Shaping an antibody interface on a Bradyrhizobium inhibitor I9 domain

An antibody binding the exposed strands of this inhibitor I9 domain-containing protein from Bradyrhizobium faces a mixed chemical problem. Nonpolar side chains lie among acidic and basic ones, so covering the surface risks burying polar groups without partners. All structures and effects described here are computational predictions, not measurements.

Target sequence: MAQRSPSDPDIVAVYIEPSPGVSEEQLQNAMKAAKVTDVSSLVPGMFSARMPASNIEALKSVADVEVMQRKLPR

Starting antibody Fv: VH: QVQLQQPGSELVRPGASVKLSCKASGYSTPISLAHWVKQRPGQGLEWIGNIVALFSMLNYNEKFKRKATLTVDTSSNTAYMELSSLTSEDSAVYFCTVGRPKYWGQGTSVTVSS VL: DVVMTQTPLSLPVSLGDQASISCRSSQSLPSLSGSRYLHWYLQKPGQSPKLLIYKATNKESGVPDRFSGSGSGTDFTLKISRVEAEDLGVYFCSQRQSDTITFGGGTKLEIK

Folding the sequences together gives this model.
Amino acid sequence: MAQRSPSDPDIVAVYIEPSPGVSEEQLQNAMKAAKVTDVSSLVPGMFSARMPASNIEALKSVADVEVMQRKLPR
Amino acid sequence: QVQLQQPGSELVRPGASVKLSCKASGYSTPISLAHWVKQRPGQGLEWIGNIVALFSMLNYNEKFKRKATLTVDTSSNTAYMELSSLTSEDSAVYFCTVGRPKYWGQGTSVTVSS
Amino acid sequence: DVVMTQTPLSLPVSLGDQASISCRSSQSLPSLSGSRYLHWYLQKPGQSPKLLIYKATNKESGVPDRFSGSGSGTDFTLKISRVEAEDLGVYFCSQRQSDTITFGGGTKLEIK
């Protein structure tokens, strides 16, 4: 379990796939506004990242966003 | 231009282990997510699991949870799957794949000799 | 624990025919026209699967216009309006829910 104060938003790991027609600039601006961090390109057109769960809906205007299911290493 | 390079075949004995590799090239960031898929001759596709190395996250199909171990070496841009306690049921082609998945390796044919 | 059931298992056709392949999930998938986690693949003999349709309805780059995907909820369909020789092979649907991927059993598209 991640440690956090009661007032902090829940940070989740996500997959992000930009919607067709979304420019790189549009995507970067939306991710910044949604407080997306730790962005890594998995393949062209798909990223992994961390973000506040409460901001996911806002990011969906420019991308498909899926929360990763967390599992402990074996 | 994403390419996933896998060895063509492996011949192994029952009860042994084998570690399969999947080397990624053709994009600017290290491989951080890889899926593995099993296909027996004339059979369908079975998802084994994936690893998201950046977040140390592993997801396994329950059927393979005690069979497969997934790792990633970001310095060599290579994903690995180790299969343990091999039996004839493990003889198959094993693909690595990334994306939704979208990019697939050509597969490694594992033959467990009786 | 989503099970994906494809029908038919074998679909014999003549070149130029329309082909229709069904994929049915045991649980409702995310519903929008972007069932974003339902994909279709073609696997030719000796080859790896090739992505054709992603998120139920979107053609992957380079996929001919004769391919189309539709459906939502539990029922999904891949259609080929005019089958060509290069379309022969085994078609698989897949779904992803919470990082778990499940494939359908496959449909072999073959010449009569």

Numbering is sequential along each chain. Antibody residues are labelled heavy or light; all others belong to the target. Initially, heavy Phe55 lies against Ala13, Ser48, Ala49, Arg50 and Met68, while heavy Val98 and heavy Tyr103 meet Val43. Heavy Arg100 and light Arg36, Lys55 and Arg96 form salt bridges to the acidic group of Glu17, Asp64 and Glu66. Each trial is compared with the best design so far, and only improvements are carried forward.

The first trial combines heavy F55L with light Y37Q and D99A, and predicted affinity falls. The mutations remove the aromatic rings lying on the Ala13 patch and Glu66, along with the side chain that hydrogen bonds to Tyr15. The variant cannot be placed reliably on the target, so its contacts are unknown.

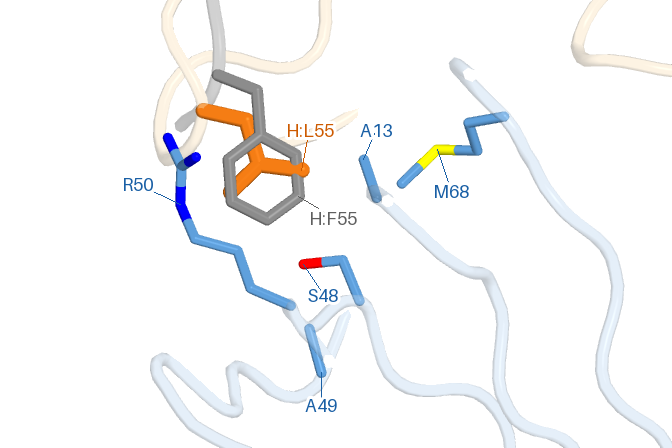
Heavy F55L near Ala13, Ser48, Ala49, Arg50 and Met68, with the old side chain gray, the new one orange and target residues blue. Here and below, any dashes link polar atoms that lie close in one sampled model; only those that persist from model to model count as bonds in the text.

With heavy L33R, S56L and N59D, predicted affinity also falls. Heavy Leu33 rested on Tyr15 and Leu42, where a long, charged arginine may be hard to accommodate; the other two residues made little contact. The binding geometry is again uncertain, leaving that explanation tentative.

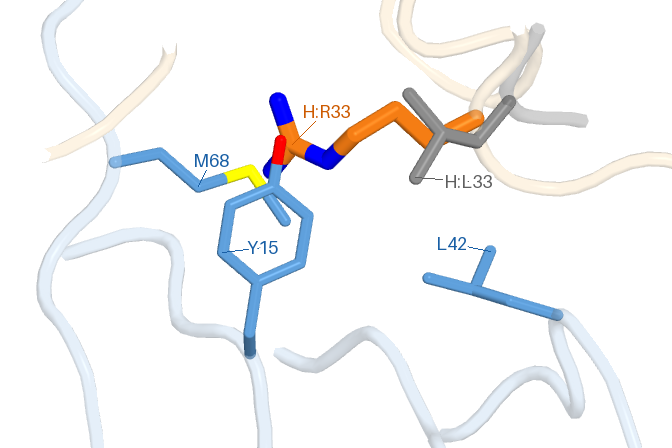
Heavy L33R, overlaid on the earlier design's pose, near Tyr15, Leu42 and Met68.

Heavy L33E and M57I come next, and predicted affinity rises. Heavy Glu33 still touches Leu42 and adds a hydrogen bond to Tyr15, whose hydroxyl suits a carboxylate partner. In CDR-H2, heavy Ile57 keeps methionine's contacts with Met68 and Gln69 but no longer reaches Arg70. Either mutation could account for the gain, and both are kept.

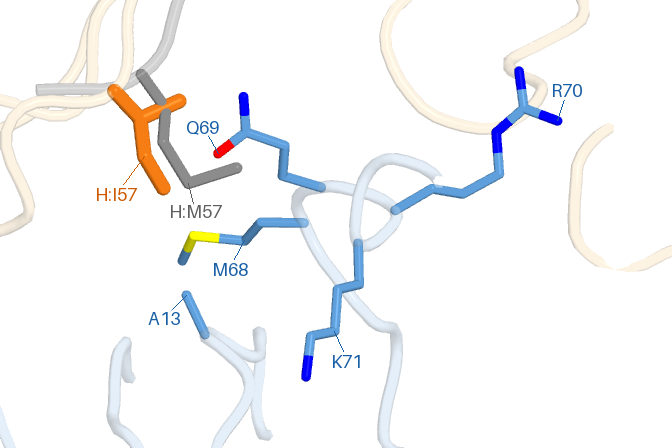
Heavy M57I beside Ala13, Met68, Gln69 and Arg70.

Adding heavy L54N and light S35N raises predicted affinity. Heavy Leu54 only grazed the polar Asp38, Ser40 and Ser48, whereas asparagine hydrogen bonds to Ser48, plausibly a better match. Light position 35 makes no lasting contact before or after. Heavy Tyr27 gains a hydrogen bond to Ser41, although heavy Glu33 loses its bond to Tyr15. This becomes the best design so far.

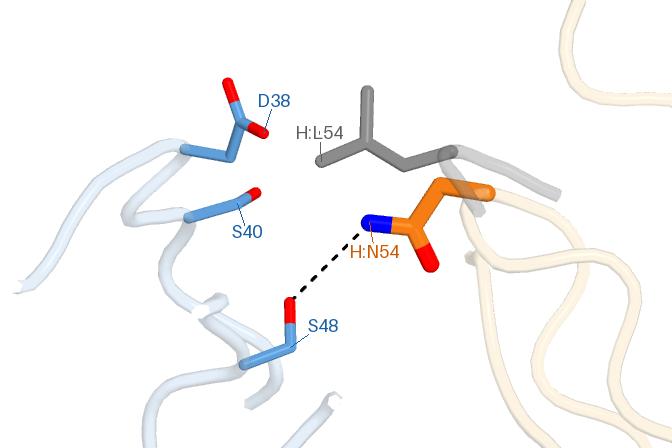
Heavy L54N among Asp38, Ser40 and Ser48.

Heavy V98I joins light Y37R and D99Y, and predicted affinity rises. Heavy position 98 stays on Val43. In CDR-L1, light Arg37 preserves tyrosine's contact with Glu66 while adding a salt bridge to Asp64 and a hydrogen bond to the Val65 backbone, a natural fit for this acidic stretch. Light Asp99 had by now only brushed Gln69; tyrosine covers Met68, Gln69 and Arg70, hydrogen bonds to Arg70 and bonds through its backbone to Glu66. All three mutations are carried forward.

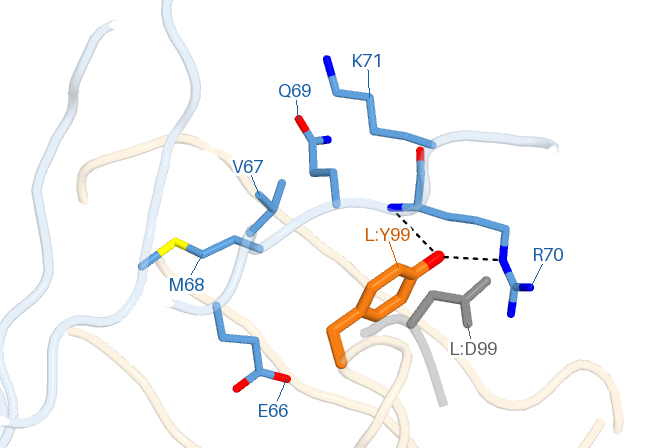
Light D99Y alongside Glu66, Met68, Gln69 and Arg70.

When heavy I98V and Y103W are combined with light Y99A, predicted affinity rises. The restored heavy Val98 still meets Val43, and heavy Trp103 offers Val43 and Pro44 a larger ring, which may cover them better. Light Ala99 gives up the tyrosine's side-chain contacts but keeps the backbone bond to Glu66, and light Ser98 adds another. The ring at light position 99 therefore seems dispensable here. This variant is now the best design so far.

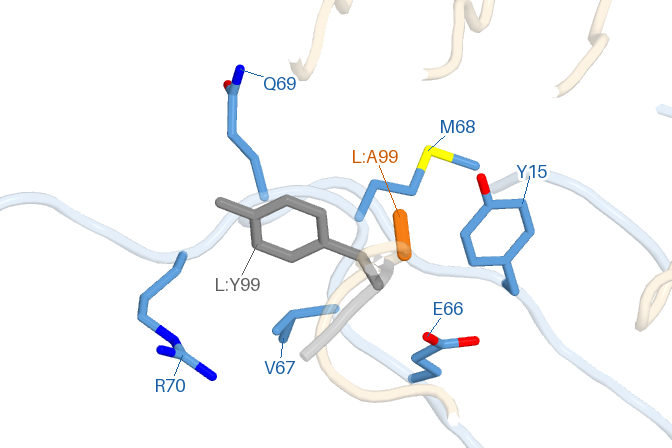
Light Y99A near Glu66, Met68, Gln69 and Arg70.

The combination of heavy T29Y, N50S and I57Y lowers predicted affinity. Heavy Tyr29 extends a slight contact with Ser41 across Leu42 and Val43, hydrogen bonding to the Val43 backbone, and heavy Tyr57 stays on Met68 and Gln69. However, the shorter heavy Ser50 loses asparagine's hydrogen bond to Tyr15, and the bonds from heavy Leu58 to Gln69 and heavy Asn59 to Met68 disappear. These losses may outweigh the added packing.

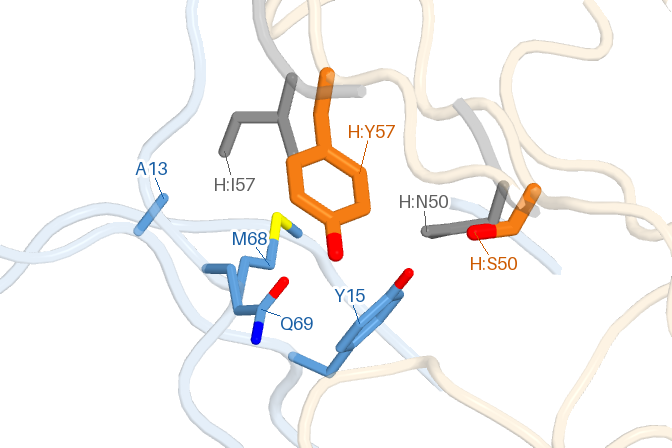
Heavy I57Y and N50S near Tyr15, Met68 and Gln69.

Pairing heavy V52N with light R96A makes predicted affinity fall sharply, and no reliable arrangement of the complex emerges. Heavy Val52 provided a nonpolar surface for Tyr15 and Met68, while light Arg96 in CDR-L3 lay against Tyr15 and formed a salt bridge with Glu66. Losing either could be costly.

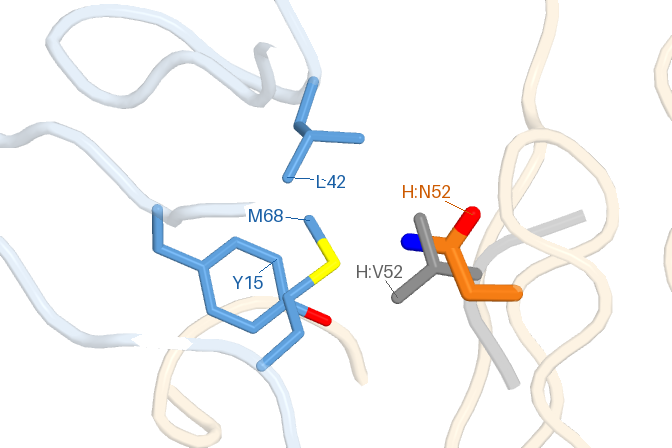
Heavy V52N beside Tyr15, Leu42 and Met68.

Heavy Y27N and S32G with light L32H leave predicted affinity about the same. Heavy position 27 loses its packing on Val43, and heavy position 32 remains marginal to Leu42. Light His32 engages Lys60, Asp64 and Val65, hydrogen bonding to the Val65 backbone, where leucine made only glancing contact. Gain and loss may cancel, or both may matter little.

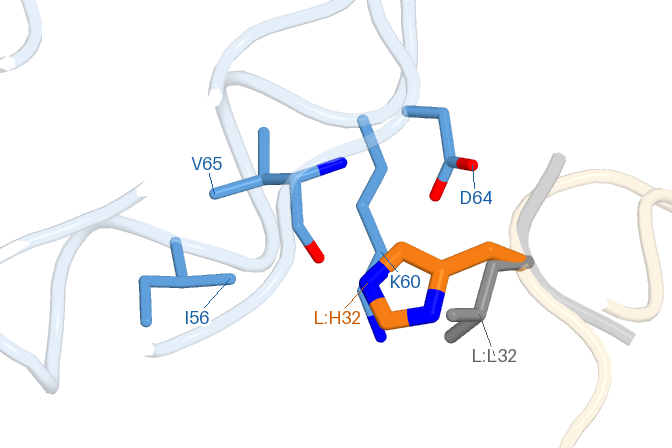
Light L32H near Lys60, Asp64 and Val65.

After heavy Y27F, N50K and I57K, predicted affinity falls steeply. Heavy Phe27 stays on Val43, heavy Lys50 keeps a hydrogen bond to Tyr15, and heavy Lys57 reaches beyond Met68 and Gln69 to Arg70. Burying lysines without acidic partners on the target, one beside an arginine, may be expensive. Heavy Leu58 and Asn59 also lose their bonds to Gln69 and Met68, as when heavy positions 50 and 57 changed together earlier.

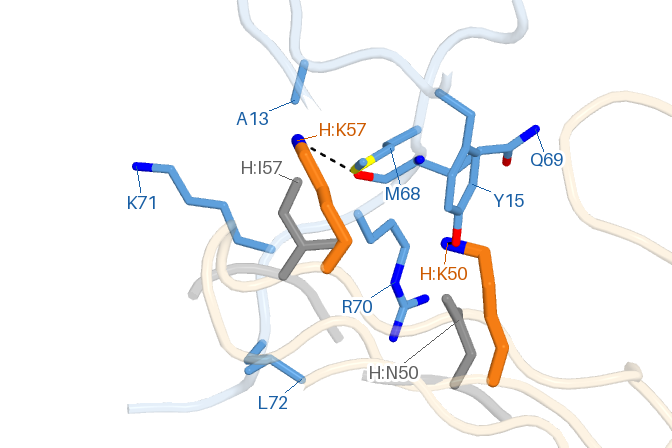
Heavy I57K and N50K near Tyr15, Met68, Gln69 and Arg70.

For heavy Y27I, N54D and N59K, predicted affinity is essentially unchanged. Heavy Ile27 loosens the contact with Val43, and heavy Asp54 loses the bond to Ser48. Heavy Lys59 retains the bond to the Met68 backbone but rests on Gln69 instead of bonding to it. New hydrogen bonds from heavy Thr29 to Ser41 and heavy Glu33 to Tyr15 may compensate; the Ser48 bond does not appear essential.

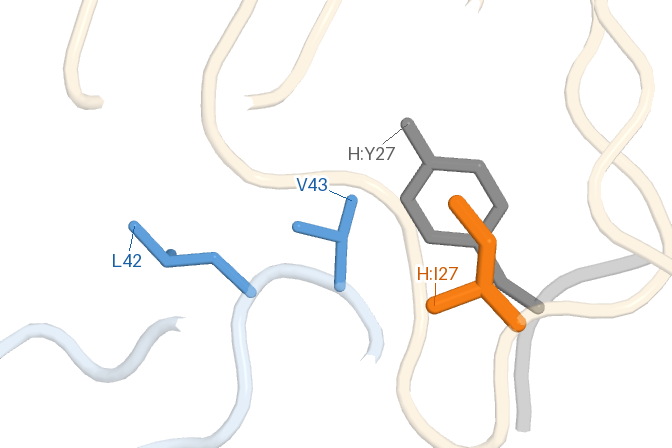
Heavy Y27I next to Leu42 and Val43.

Heavy I57M and light S98N together cause predicted affinity to fall. The restored methionine adds Ala13 to its Met68 and Gln69 contacts. Light Asn98 keeps the backbone bond to Glu66 and trades serine's contact with Arg70 for a bond to the Val67 backbone. These contacts do not explain the decline, although its direction agrees with the earlier gain involving heavy Ile57.

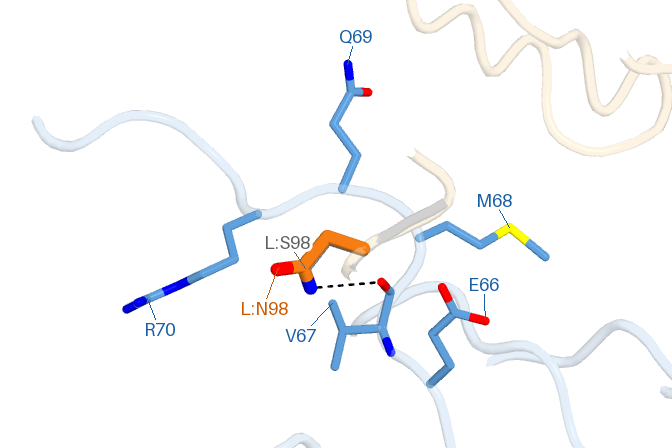
Light S98N along Glu66, Val67 and Arg70.

Heavy F55L is tried with light R37Y and R96D, and predicted affinity falls a long way. Light Tyr37 forfeits the links to Asp64 and Val65, while light Asp96 replaces the Glu66 salt bridge with a probably repulsive pairing of like charges. Heavy Leu55 loses Asp38 and Ser48, and the antibody shifts on the target, with heavy Asn50 and Val52 both leaving Tyr15.

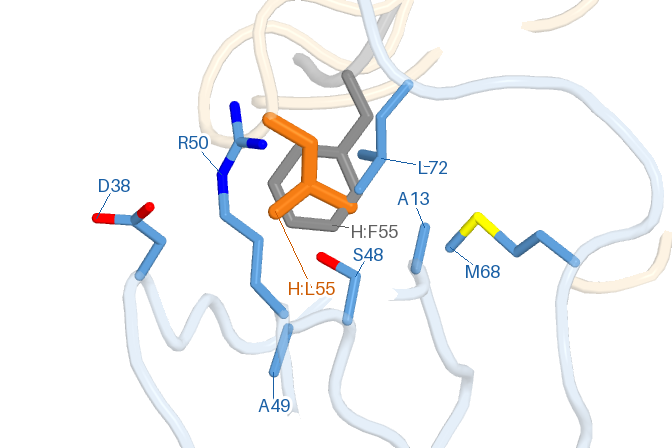
Heavy F55L near Ala13, Asp38, Ser48, Arg50 and Met68.

A large fall in predicted affinity follows heavy Y27E, E33I and F55K. Heavy Glu27 leaves Val43, while heavy Ile33 lies against Tyr15 as well as Leu42. Heavy Lys55 gains a salt bridge to Asp38 and a hydrogen bond to Ser48 but abandons Ala13 and Met68, suggesting that polar bonds cannot replace the ring's nonpolar coverage. The backbone bonds from light Ser98 and Ala99 to Glu66 also vanish.

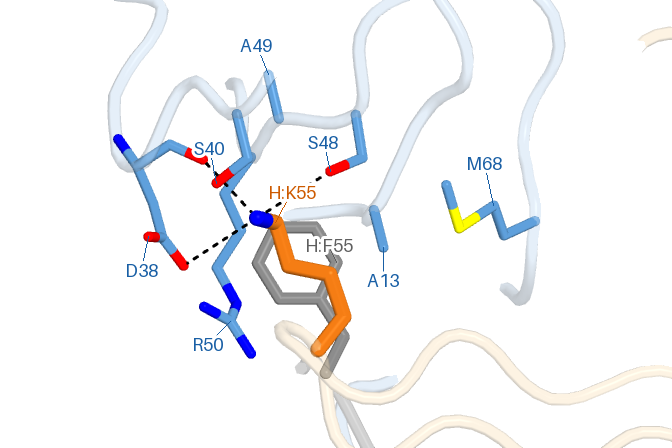
Heavy F55K among Ala13, Asp38, Ser48, Arg50 and Met68.

With heavy G99D and light R96F, predicted affinity falls markedly. In CDR-H3, heavy Asp99 presses a charge against the nonpolar Val43, which glycine only skimmed. Light Phe96 preserves contact with Tyr15 but loses the Glu66 salt bridge. Every replacement of light Arg96 has accompanied a large fall, pointing to a need for its charge, though it never changes alone.

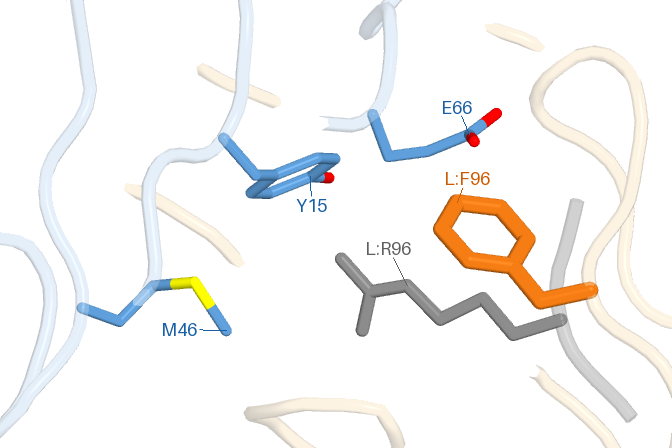
Light R96F near Tyr15, Met46 and Glu66.

Heavy Y27W and F55L with light S98D lower predicted affinity. Heavy Trp27 remains on Val43, and light Asp98 keeps serine's contacts with Glu66 and Arg70. Heavy Leu55 gains a backbone bond to Arg50 but loses Ala13 and Asp38, so it probably fills this patch less well than phenylalanine. The fall is milder than when the same mutation accompanied the loss of light Arg37 and Arg96.

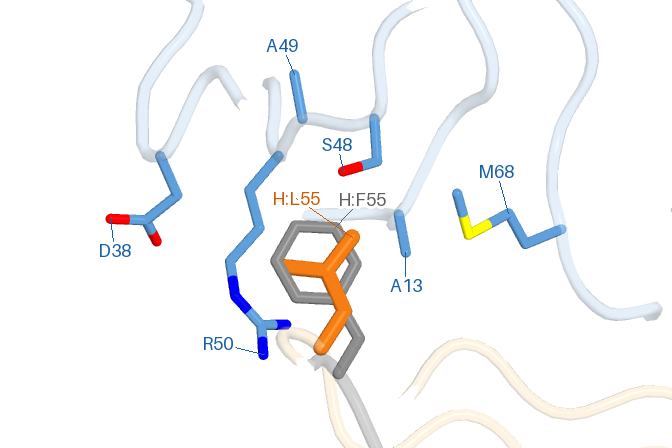
Heavy F55L beside Ala13, Asp38, Ser48, Arg50 and Met68.

The best design overall comes from the sixth trial and carries heavy L33E, L54N, M57I and Y103W with light S35N, Y37R and D99A. Its interface is confidently modelled, and its predicted affinity is far above that of the starting antibody.

Final sequence: VH: QVQLQQPGSELVRPGASVKLSCKASGYSTPISEAHWVKQRPGQGLEWIGNIVANFSILNYNEKFKRKATLTVDTSSNTAYMELSSLTSEDSAVYFCTVGRPKWWGQGTSVTVSS VL: DVVMTQTPLSLPVSLGDQASISCRSSQSLPSLSGNRRLHWYLQKPGQSPKLLIYKATNKESGVPDRFSGSGSGTDFTLKISRVEAEDLGVYFCSQRQSATITFGGGTKLEIK

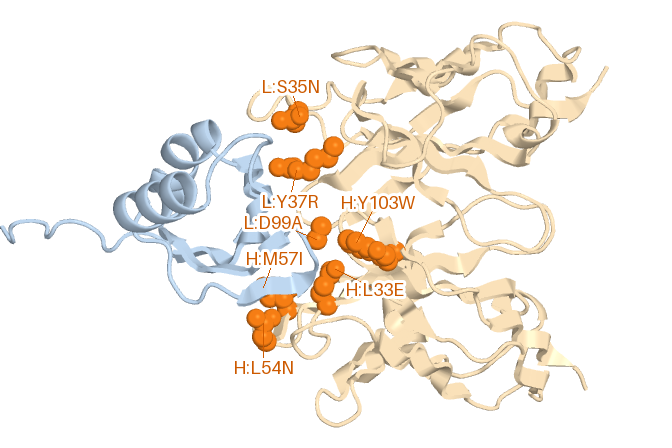
The final complex, with the target pale blue, the antibody pale orange and side chains that differ from the start as orange spheres.

Because mutations were always made in groups, individual preferences remain inferences. The predictions favor positive charge facing the target's acidic residues: light Arg96 at Glu66, light Arg37 at Asp64, and the untested light Lys55 and heavy Arg100 near Glu17. They also favor an aromatic ring at heavy position 55, spanning Ala13 to Met68, with compact nonpolar residues at heavy positions 52 and 57. Val43 and Pro44 appear well served by heavy Val98 and Trp103.

Around Tyr15 and Leu42, the favored design uses heavy Asn50 and Glu33, while the small light Ser98 and Ala99 suffice for backbone bonds to Glu66. Heavy positions 27, 54 and 59 appear more tolerant. The predictions argue against removing or reversing the charge at light position 96, replacing heavy Phe55 with leucine or lysine, putting lysines at heavy positions 50 and 57, or pressing an acid against Val43.